# Designing a minibinder for a MarR-type protein

The target is an HTH marR-type domain-containing protein from Bacillota.

Target sequence: MDNEALFHKFVTFTTAVHEVTHELTKDIKPDDITPVQYSILEYIAVSQPVTLSQISDCKHISMPNTSRELKKLTEKNLCEKFNVAEDRRKQLIRLSEAGQTMMDGAFQRIGRRFLERIKDASSEELEDIQRALDVLQSKVFYGE

Starting binder: SSREREIARRFSDLAARLVEKVPKAEGARRKKLFRAFLKLSDARFDFERGGYDVDNEDYLDDMFALLGKVERVL

Modelled complex:
């Protein structure tokens, strides 16, 4: 398989990932937060503790806009800022207790939808899926 | 809106250019182009899913800035 054919297969794969991710996550966001705010909470839940700049880079939102949304989320008691005692110059962000409860509930619903989607997979197919994810993570997304 | 349509057009244009260039590049250049493709693809997904709020002008500005950064890599 040449590089062009492999890359085009990867492009098709990423399109499918995005379509399935949309299906797994639709209608889960609470009505009282905006789509951008939910997206930020989702990232914090997976990656906390994080910096403002990490959120900005991951979510493709400028630093000023990220800061504004974090202020709103903090006012809603969904996330909080803290410093590491040994390095007070480093401000980190994590979910509050209420934010953690909200996102735990959301991820449980997403997880159930995922399991329903693969409910008919054999044990061998599940092992194949796990192996494929490990390879993609190590060789494509996080590889050197 | 006309800004949303322009962003969508630029996503399509840059994606097509990256799909052509990534497999033809080598070494550090290919890694740089591939990272740009991943960033563009992820941003496009966020844009298509996060654009339901009518007061999204600040996020349209952020998307134009991202598109500019990707184009400069090419």
């Amino acid at each position: 398989m040449d590089n062009e054919a492999l890359f085009h297969k990867f492009v098709t794969f990423t399109t499918a990932v995005h379509e399935v991710t949309h299906e797994l996550t639709k209608d889960i966001k609470p009505d009282d937060i905006t789509p951008v705010q939910y997206s930020i909470l989702e990232y914090i839940a997976v990656s906390q503790p994080v910096t403002l700049s990490q959120i900005s880079d991951c979510k493709h939102i400028s630093m000023p806009n990220t800061s504004r949304e974090l202020k709103k989320l903090t006012e809603k008691n969904l996330c909080e800022k803290f410093n590491v005692a040994e390095d007070r110059r480093k401000q980190l962000i994590r979910l509050s207790e209420a934010g953690q409860t909200m996102m735990d509930g959301a991820f449980q619903r997403i997880g159930r939808r995922f399991l329903e989607r693969i409910k008919d997979a054999s044990s061998e197919e599940l092992e194949d899926i796990q192996r494929a994810l490990d390879v993609l993570q190590s060789k494509v997304f996080y590889g050197e | 809106s006309s800004r949303e349509r322009e962003i969508a057009r630029r996503f399509s244009d840059l994606a097509a250019r990256l799909v052509e260039k990534v497999p033809k590049a080598e070494g550090a250049r290919r890694k740089k182009l591939f990272r740009a493709f991943l960033k563009l693809s992820d941003a496009r997904f966020d844009f298509e899913r996060g654009g339901y709020d009518v007061d999204n002008e600040d996020y349209l500005d952020d998307m134009f800035a991202l598109l500019g950064k990707v184009e400069r890599v090419l």

Every structure and every effect on binding described here comes from computational prediction, not measurement.

## Helices 1 and 2 of the binder

Problem: Binder V22, in helix 1, packs against target F7, and binder F45, in helix 2, against target H18 and T21. Does V22F with F45R strengthen predicted binding over the starting design?

Solution: No, it weakens greatly. F22 keeps F7 and R45 keeps only H18, while binder F34 loses F7. The added ring may crowd that hydrophobic cluster, though neither substitution is tested alone.

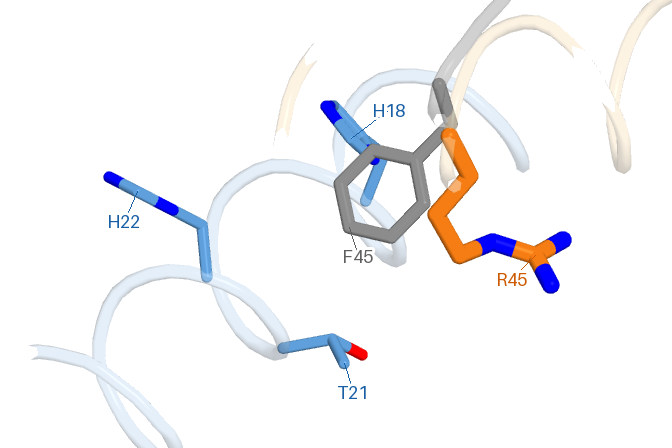
F45R near target H18, T21 and H22, with the old side chain gray, the new one orange and target residues blue. Throughout, dashed lines are the polar contacts of just the one model drawn; the discussion ignores those that don't recur across predictions.

Problem: Binder V22 rests on target F7, while S41 in helix 2 grazes target T14 and H18. Do V22A and S41R leave predicted binding better or worse?

Solution: Worse. R41 hydrogen-bonds to target T15, but A22 hardly reaches F7. Lost hydrophobic packing may outweigh the new bond.

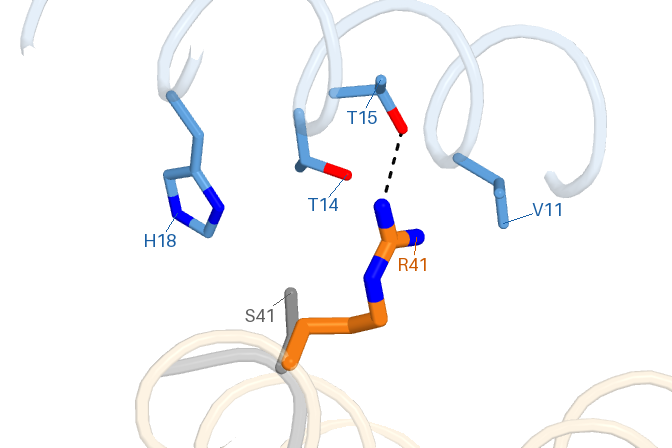
S41R with target V11, T14, T15 and H18.

Problem: Binder L18 in helix 1 brushes target F7, and A43 in helix 2 sits against target H60. Would the variant with L18K and A43G be expected to bind less well?

Solution: Yes, much less well, and no reliable pose emerges. A charge replacing leucine could destabilize the binder, as could glycine within a helix.

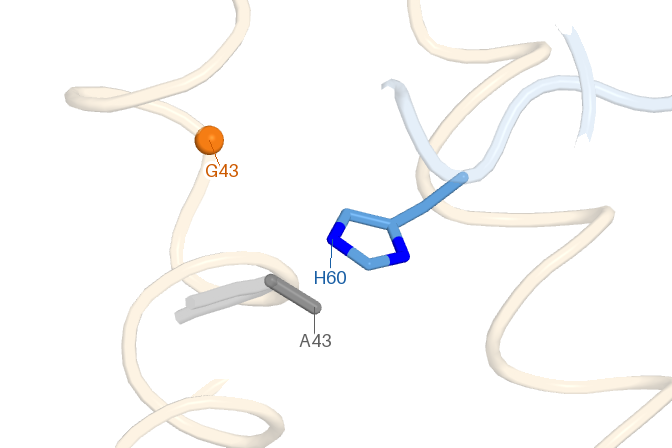
A43G beside target H60, with the variant laid onto the earlier design's pose.

Problem: Binder V22 meets target F7, and A43 meets target H60. Gain, loss or no change in predicted binding from V22Y with A43L?

Solution: A large loss. Both new residues keep their partners, but binder P23 and F34 lose F7, and binder D58 loses its backbone hydrogen bond to target N65. Again, a ring at 22 may displace its neighbours.

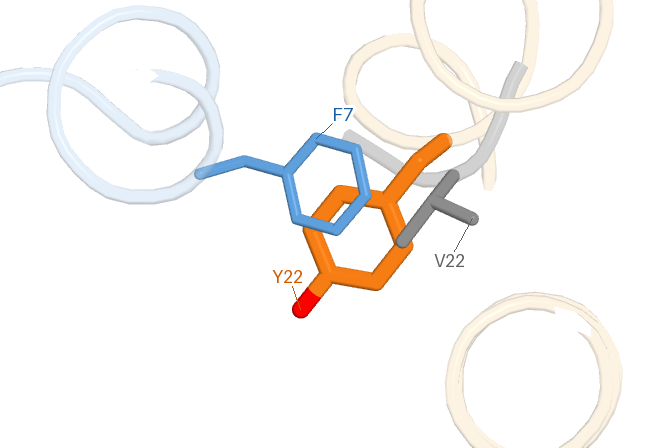
V22Y against target F7.

## Along helix 2

Problem: In helix 2, binder L38 packs against target F10, and K39 skims target H60. Does L38E with K39R strengthen predicted binding?

Solution: No, it weakens. R39 settles against H60, but E38 has no lasting partner, binder F37 loses F10 and binder F34 loses target V140. A carboxylate probably suits this hydrophobic patch poorly.

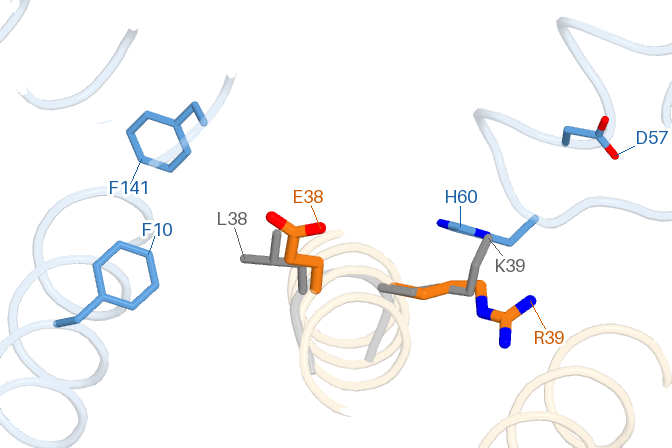
L38E and K39R with target F10, D57, H60 and F141.

Problem: Binder G50, late in helix 2, lightly touches target P35. Does G50K leave predicted binding better or worse?

Solution: Neither; it looks about equal. K50 packs against target P35 and V36, while binder Y59 loses its packing and hydrogen bond with target E69. These changes may offset each other, and the substitution is not kept.

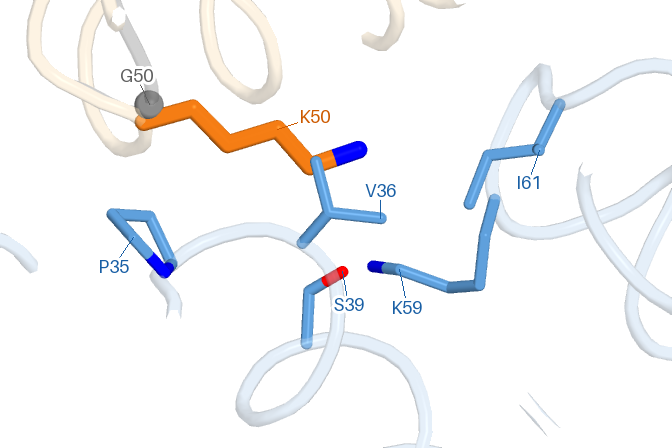
G50K with target P35, V36, S39, K59 and I61.

Problem: Binder K31, early in helix 2, grazes the target's terminal E144. Would the K31Y variant be expected to bind less well?

Solution: Yes, less well, although Y31 hydrogen-bonds to E144. The contacts do not explain this, but losing a positive charge near the acidic terminus might.

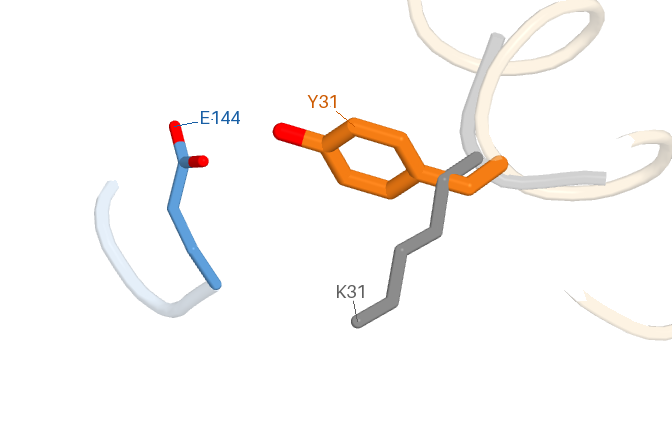
K31Y beside target E144.

## Helix 3 and its partners

Problem: Binder A43 touches target H60. In helix 3, D58 makes a salt bridge with target R68 and a backbone hydrogen bond to target N65. Gain, loss or no change in predicted binding from A43L with D58N?

Solution: A loss. L43 keeps H60, but neutral N58 gives up the salt bridge and only brushes N65. Binder D62 loses target I61, and binder R49 approaches the like-charged target K59. Poorer charge matching is plausible, though leucine may contribute.

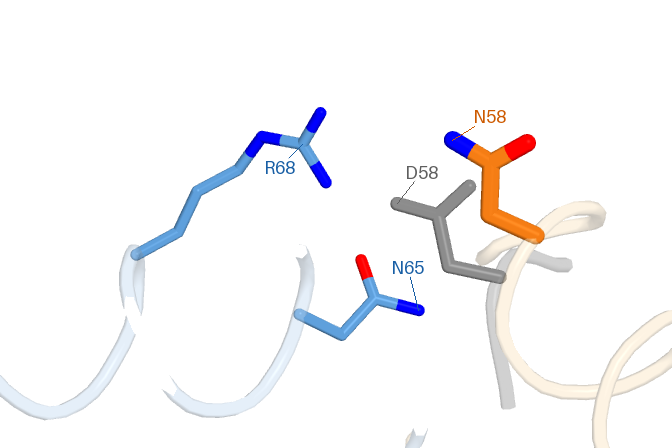
D58N with target N65 and R68.

Problem: Binder P23 in helix 1 packs against target N3, E4 and F7. D62 in helix 3 packs against target I61 and S62 and hydrogen-bonds to S62 and N65. Does P23L with D62I strengthen predicted binding?

Solution: No, it weakens greatly, with no dependable pose. Isoleucine cannot replace aspartate's side-chain hydrogen bonds, and removing proline may reshape the end of helix 1. Either could be responsible.

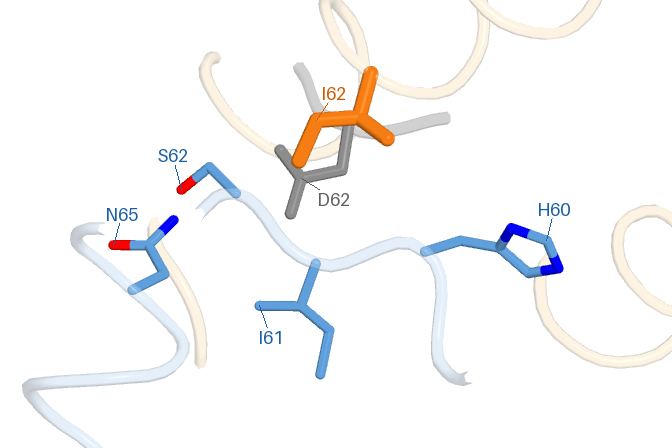
D62I with target H60, I61, S62 and N65.

## Helix 2 and the following loop

Problem: Binder S41 barely reaches target T14 and H18, and G50 barely reaches target P35. Do S41D and G50A leave predicted binding better or worse?

Solution: Better, and this becomes the best design so far. D41 packs against H18 and hydrogen-bonds to it, while A50 still only grazes P35. Binder D53 gains packing with P35 and binder D58 with target N65, although binder Y59 loses target E69. Aspartate plausibly suits the histidine, and alanine may steady the helix; their shares are unknown.

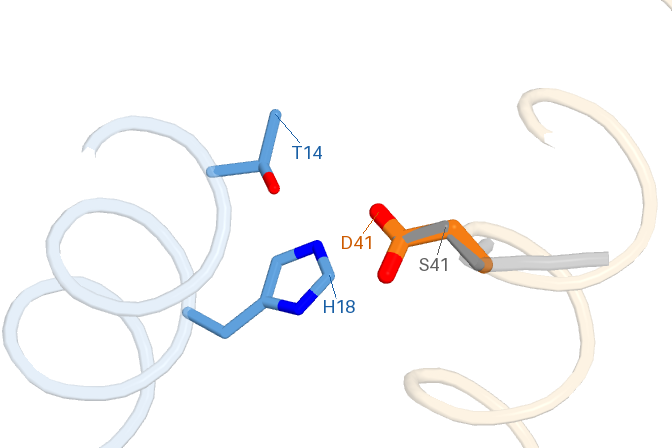
S41D with target T14 and H18.

Problem: Binder D41 now bonds to target H18, and A43 lies against target H60. Would the variant with D41T and A43Y be expected to bind less well than the best design so far?

Solution: Yes, much less well. T41 loses H18 and only skims target T14. Y43 keeps H60, which binder K39 gains and binder M63 loses amid other shifts. The missing hydrogen bond and crowding at H60 could both matter.

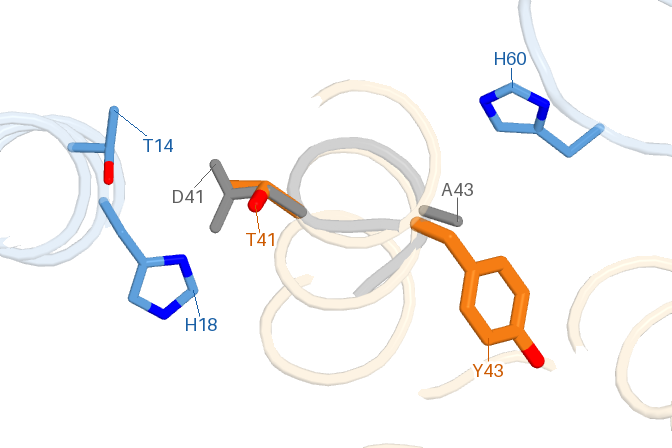
D41T and A43Y with target T14, H18 and H60.

Problem: Binder Y52, in the loop after helix 2, has no persistent target contact. Gain, loss or no change in predicted binding from Y52E?

Solution: A gain, so it joins S41D and G50A in the best design so far. E52 packs against target T34 and P35. Binder D53 moves from P35 onto target V36, hydrogen-bonding to its backbone and to T34. Better seating of the loop seems to outweigh losing binder R49's salt bridge with target E42 and binder D58's packing with target N65.

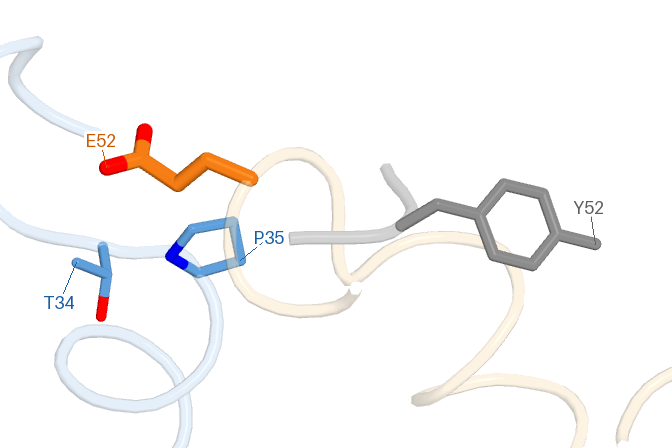
Y52E with target T34 and P35, the old binder laid onto the new pose.

## Hydrophobic contacts at target F7 and V36

Problem: Binder V19 in helix 1 packs against target F7. Does V19L give stronger predicted binding than the best design so far?

Solution: No, the two are about level, and valine stays. L19 reaches target H8 and V11 as well as F7. Either aliphatic side chain apparently covers what matters here.

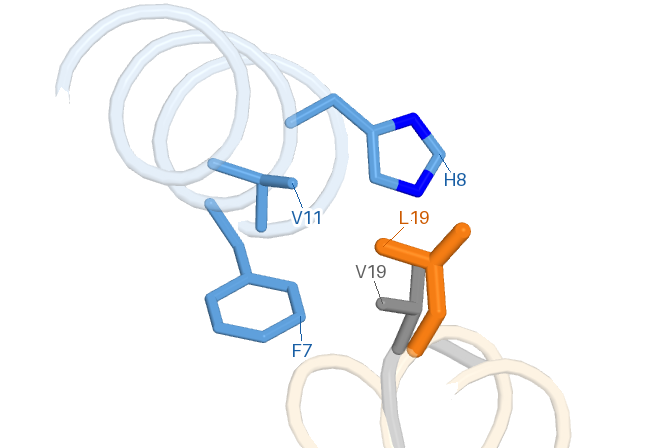
V19L with target F7, H8 and V11.

Problem: Binder V19 and V22 both rest on target F7. Do V19N and V22L leave predicted binding better or worse?

Solution: Worse. Both still touch F7, but binder F34 loses it, as with the other enlargements at 22. Crowding is a likely cause, and polar asparagine may also suit the ring poorly.

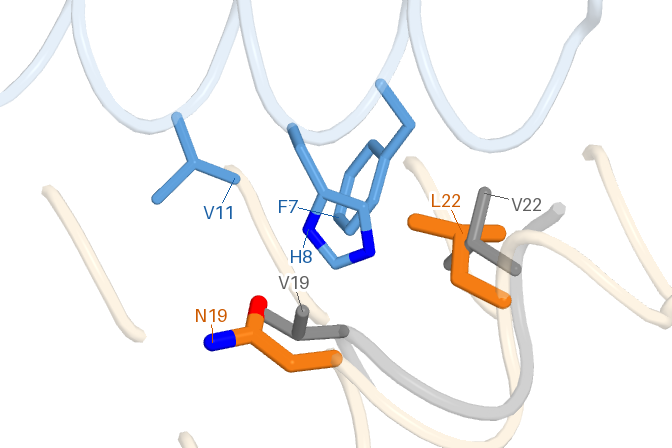
V19N and V22L with target F7, H8 and V11.

Problem: Binder Y59 in helix 3 packs against target V36. Would the Y59F variant be expected to bind less well?

Solution: Yes, less well. F59 keeps V36 and binder D58 regains packing with target N65, but binder D53 loses its hydrogen bond to target T34 and binder M63 loses target H60. The hydroxyl may help organize the neighbouring residues indirectly.

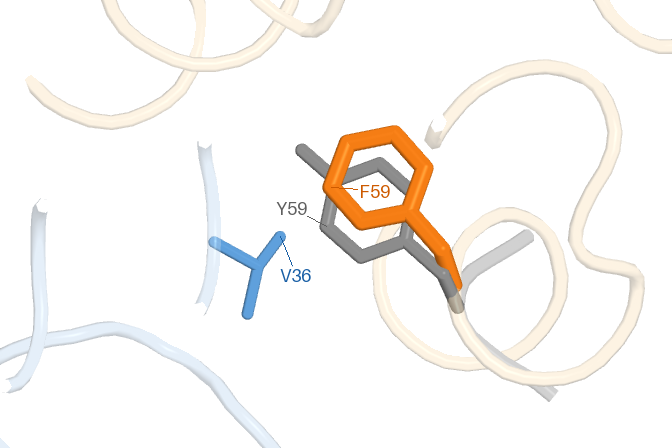
Y59F against target V36.

## Around the interface

Problem: Binder K31 now packs against target E144. Gain, loss or no change in predicted binding from K31R?

Solution: No real change, and lysine stays. R31 only brushes E144, and binder L38 loses target F141. Taken with K31Y, this suggests that charge matters more here than close contact.

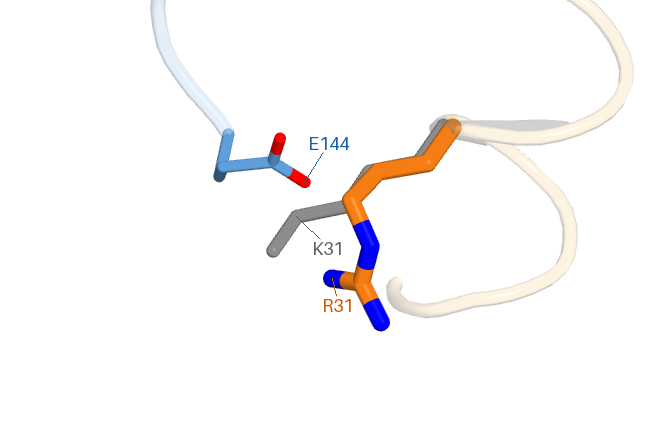
K31R beside target E144.

Problem: Binder F45 lies across target H18 and T21. Does F45D strengthen predicted binding?

Solution: No, it roughly matches the best design so far and is not kept. D45 touches H18 but not T21, and binder K31 loses target E144. The ring seems dispensable in this design, hinting that the earlier loss with V22F and F45R involved more than its removal.

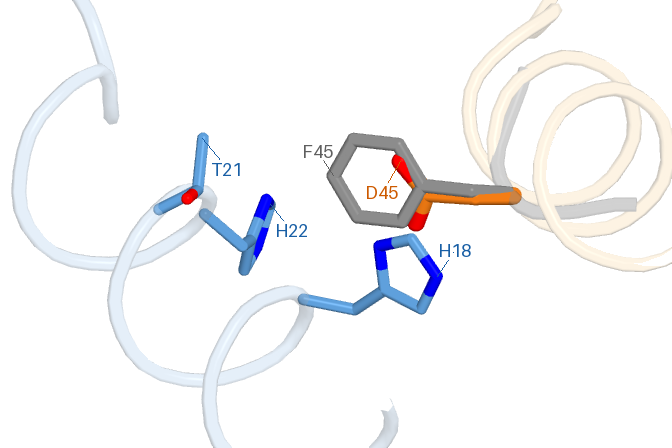
F45D with target H18, T21 and H22.

Problem: Binder D53, in the loop, hydrogen-bonds to target T34 and the backbone of target V36, and packs against V36. Does D53E leave predicted binding better or worse?

Solution: Worse. E53 keeps the T34 bond and V36 packing but loses the backbone bond. Binder E52 also loses T34, and binder K31 loses target E144. With charge unchanged, the extra methylene probably spoils the fit.

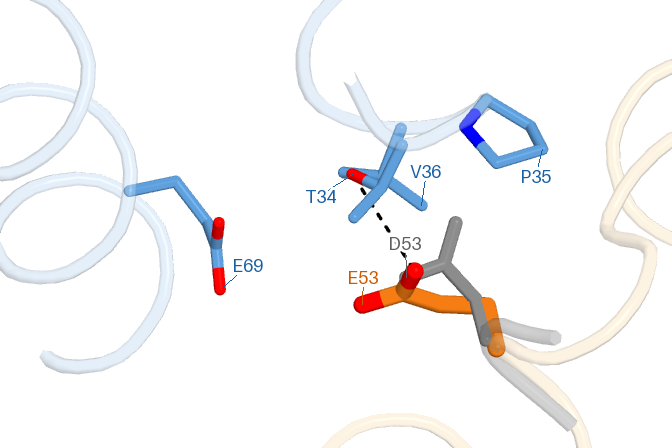
D53E with target T34, P35, V36 and E69.

Problem: Binder P23 sits against target N3, E4 and F7, and M63 in helix 3 against target H60. Would the variant with P23M and M63N be expected to bind less well?

Solution: Yes, much less well. M23 trades N3 for target H8, binder N63 makes no stable contact, and binder F37 loses F7. Packing seems to suffer at both sites, so neither substitution can be singled out.

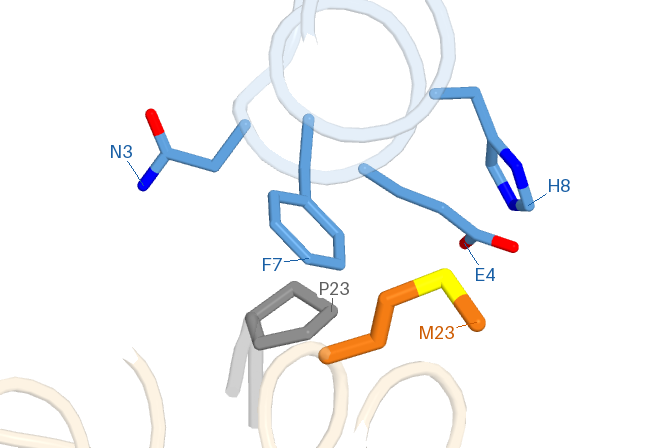
P23M with target N3, E4, F7 and H8.

## What this target wants from a binder

The best design overall carries S41D, G50A and Y52E. It is predicted to bind far better than the start, with a confidently modelled interface.

Final binder: SSREREIARRFSDLAARLVEKVPKAEGARRKKLFRAFLKLDDARFDFERAGEDVDNEDYLDDMFALLGKVERVL

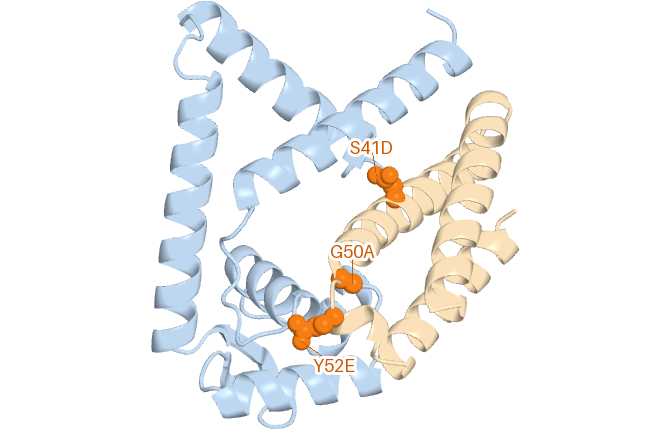
The final complex, with the target pale blue, the binder pale orange and side chains that differ from the start as orange spheres.

The predictions favor a snug hydrophobic cluster of binder V19, V22, P23, F34, F37 and L38 over target F7, F10, V11, V140 and F141. Position 19 also accepts leucine. Around target H60, they favor small binder A43, with M63 and L66 packing alongside.

Aspartates carry much of the polar interface: binder D41 pairs with target H18, D53 with T34 and V36, D58 with N65 and R68, and D62 with S62 and N65. Binder D42 and D46 meet target H60 and K59, but are untested. The predictions also favor glutamate at binder position 52, tyrosine at 59 and a positive charge at 31, while 45 can do without its ring.

They argue against lengthening D53, removing Y59's hydroxyl or putting tyrosine at 31. Less certainly, because the evidence comes from paired substitutions, they discourage resizing V22 or A43, replacing P23, making hydrophobic positions polar, and removing the acids at 41, 58 and 62.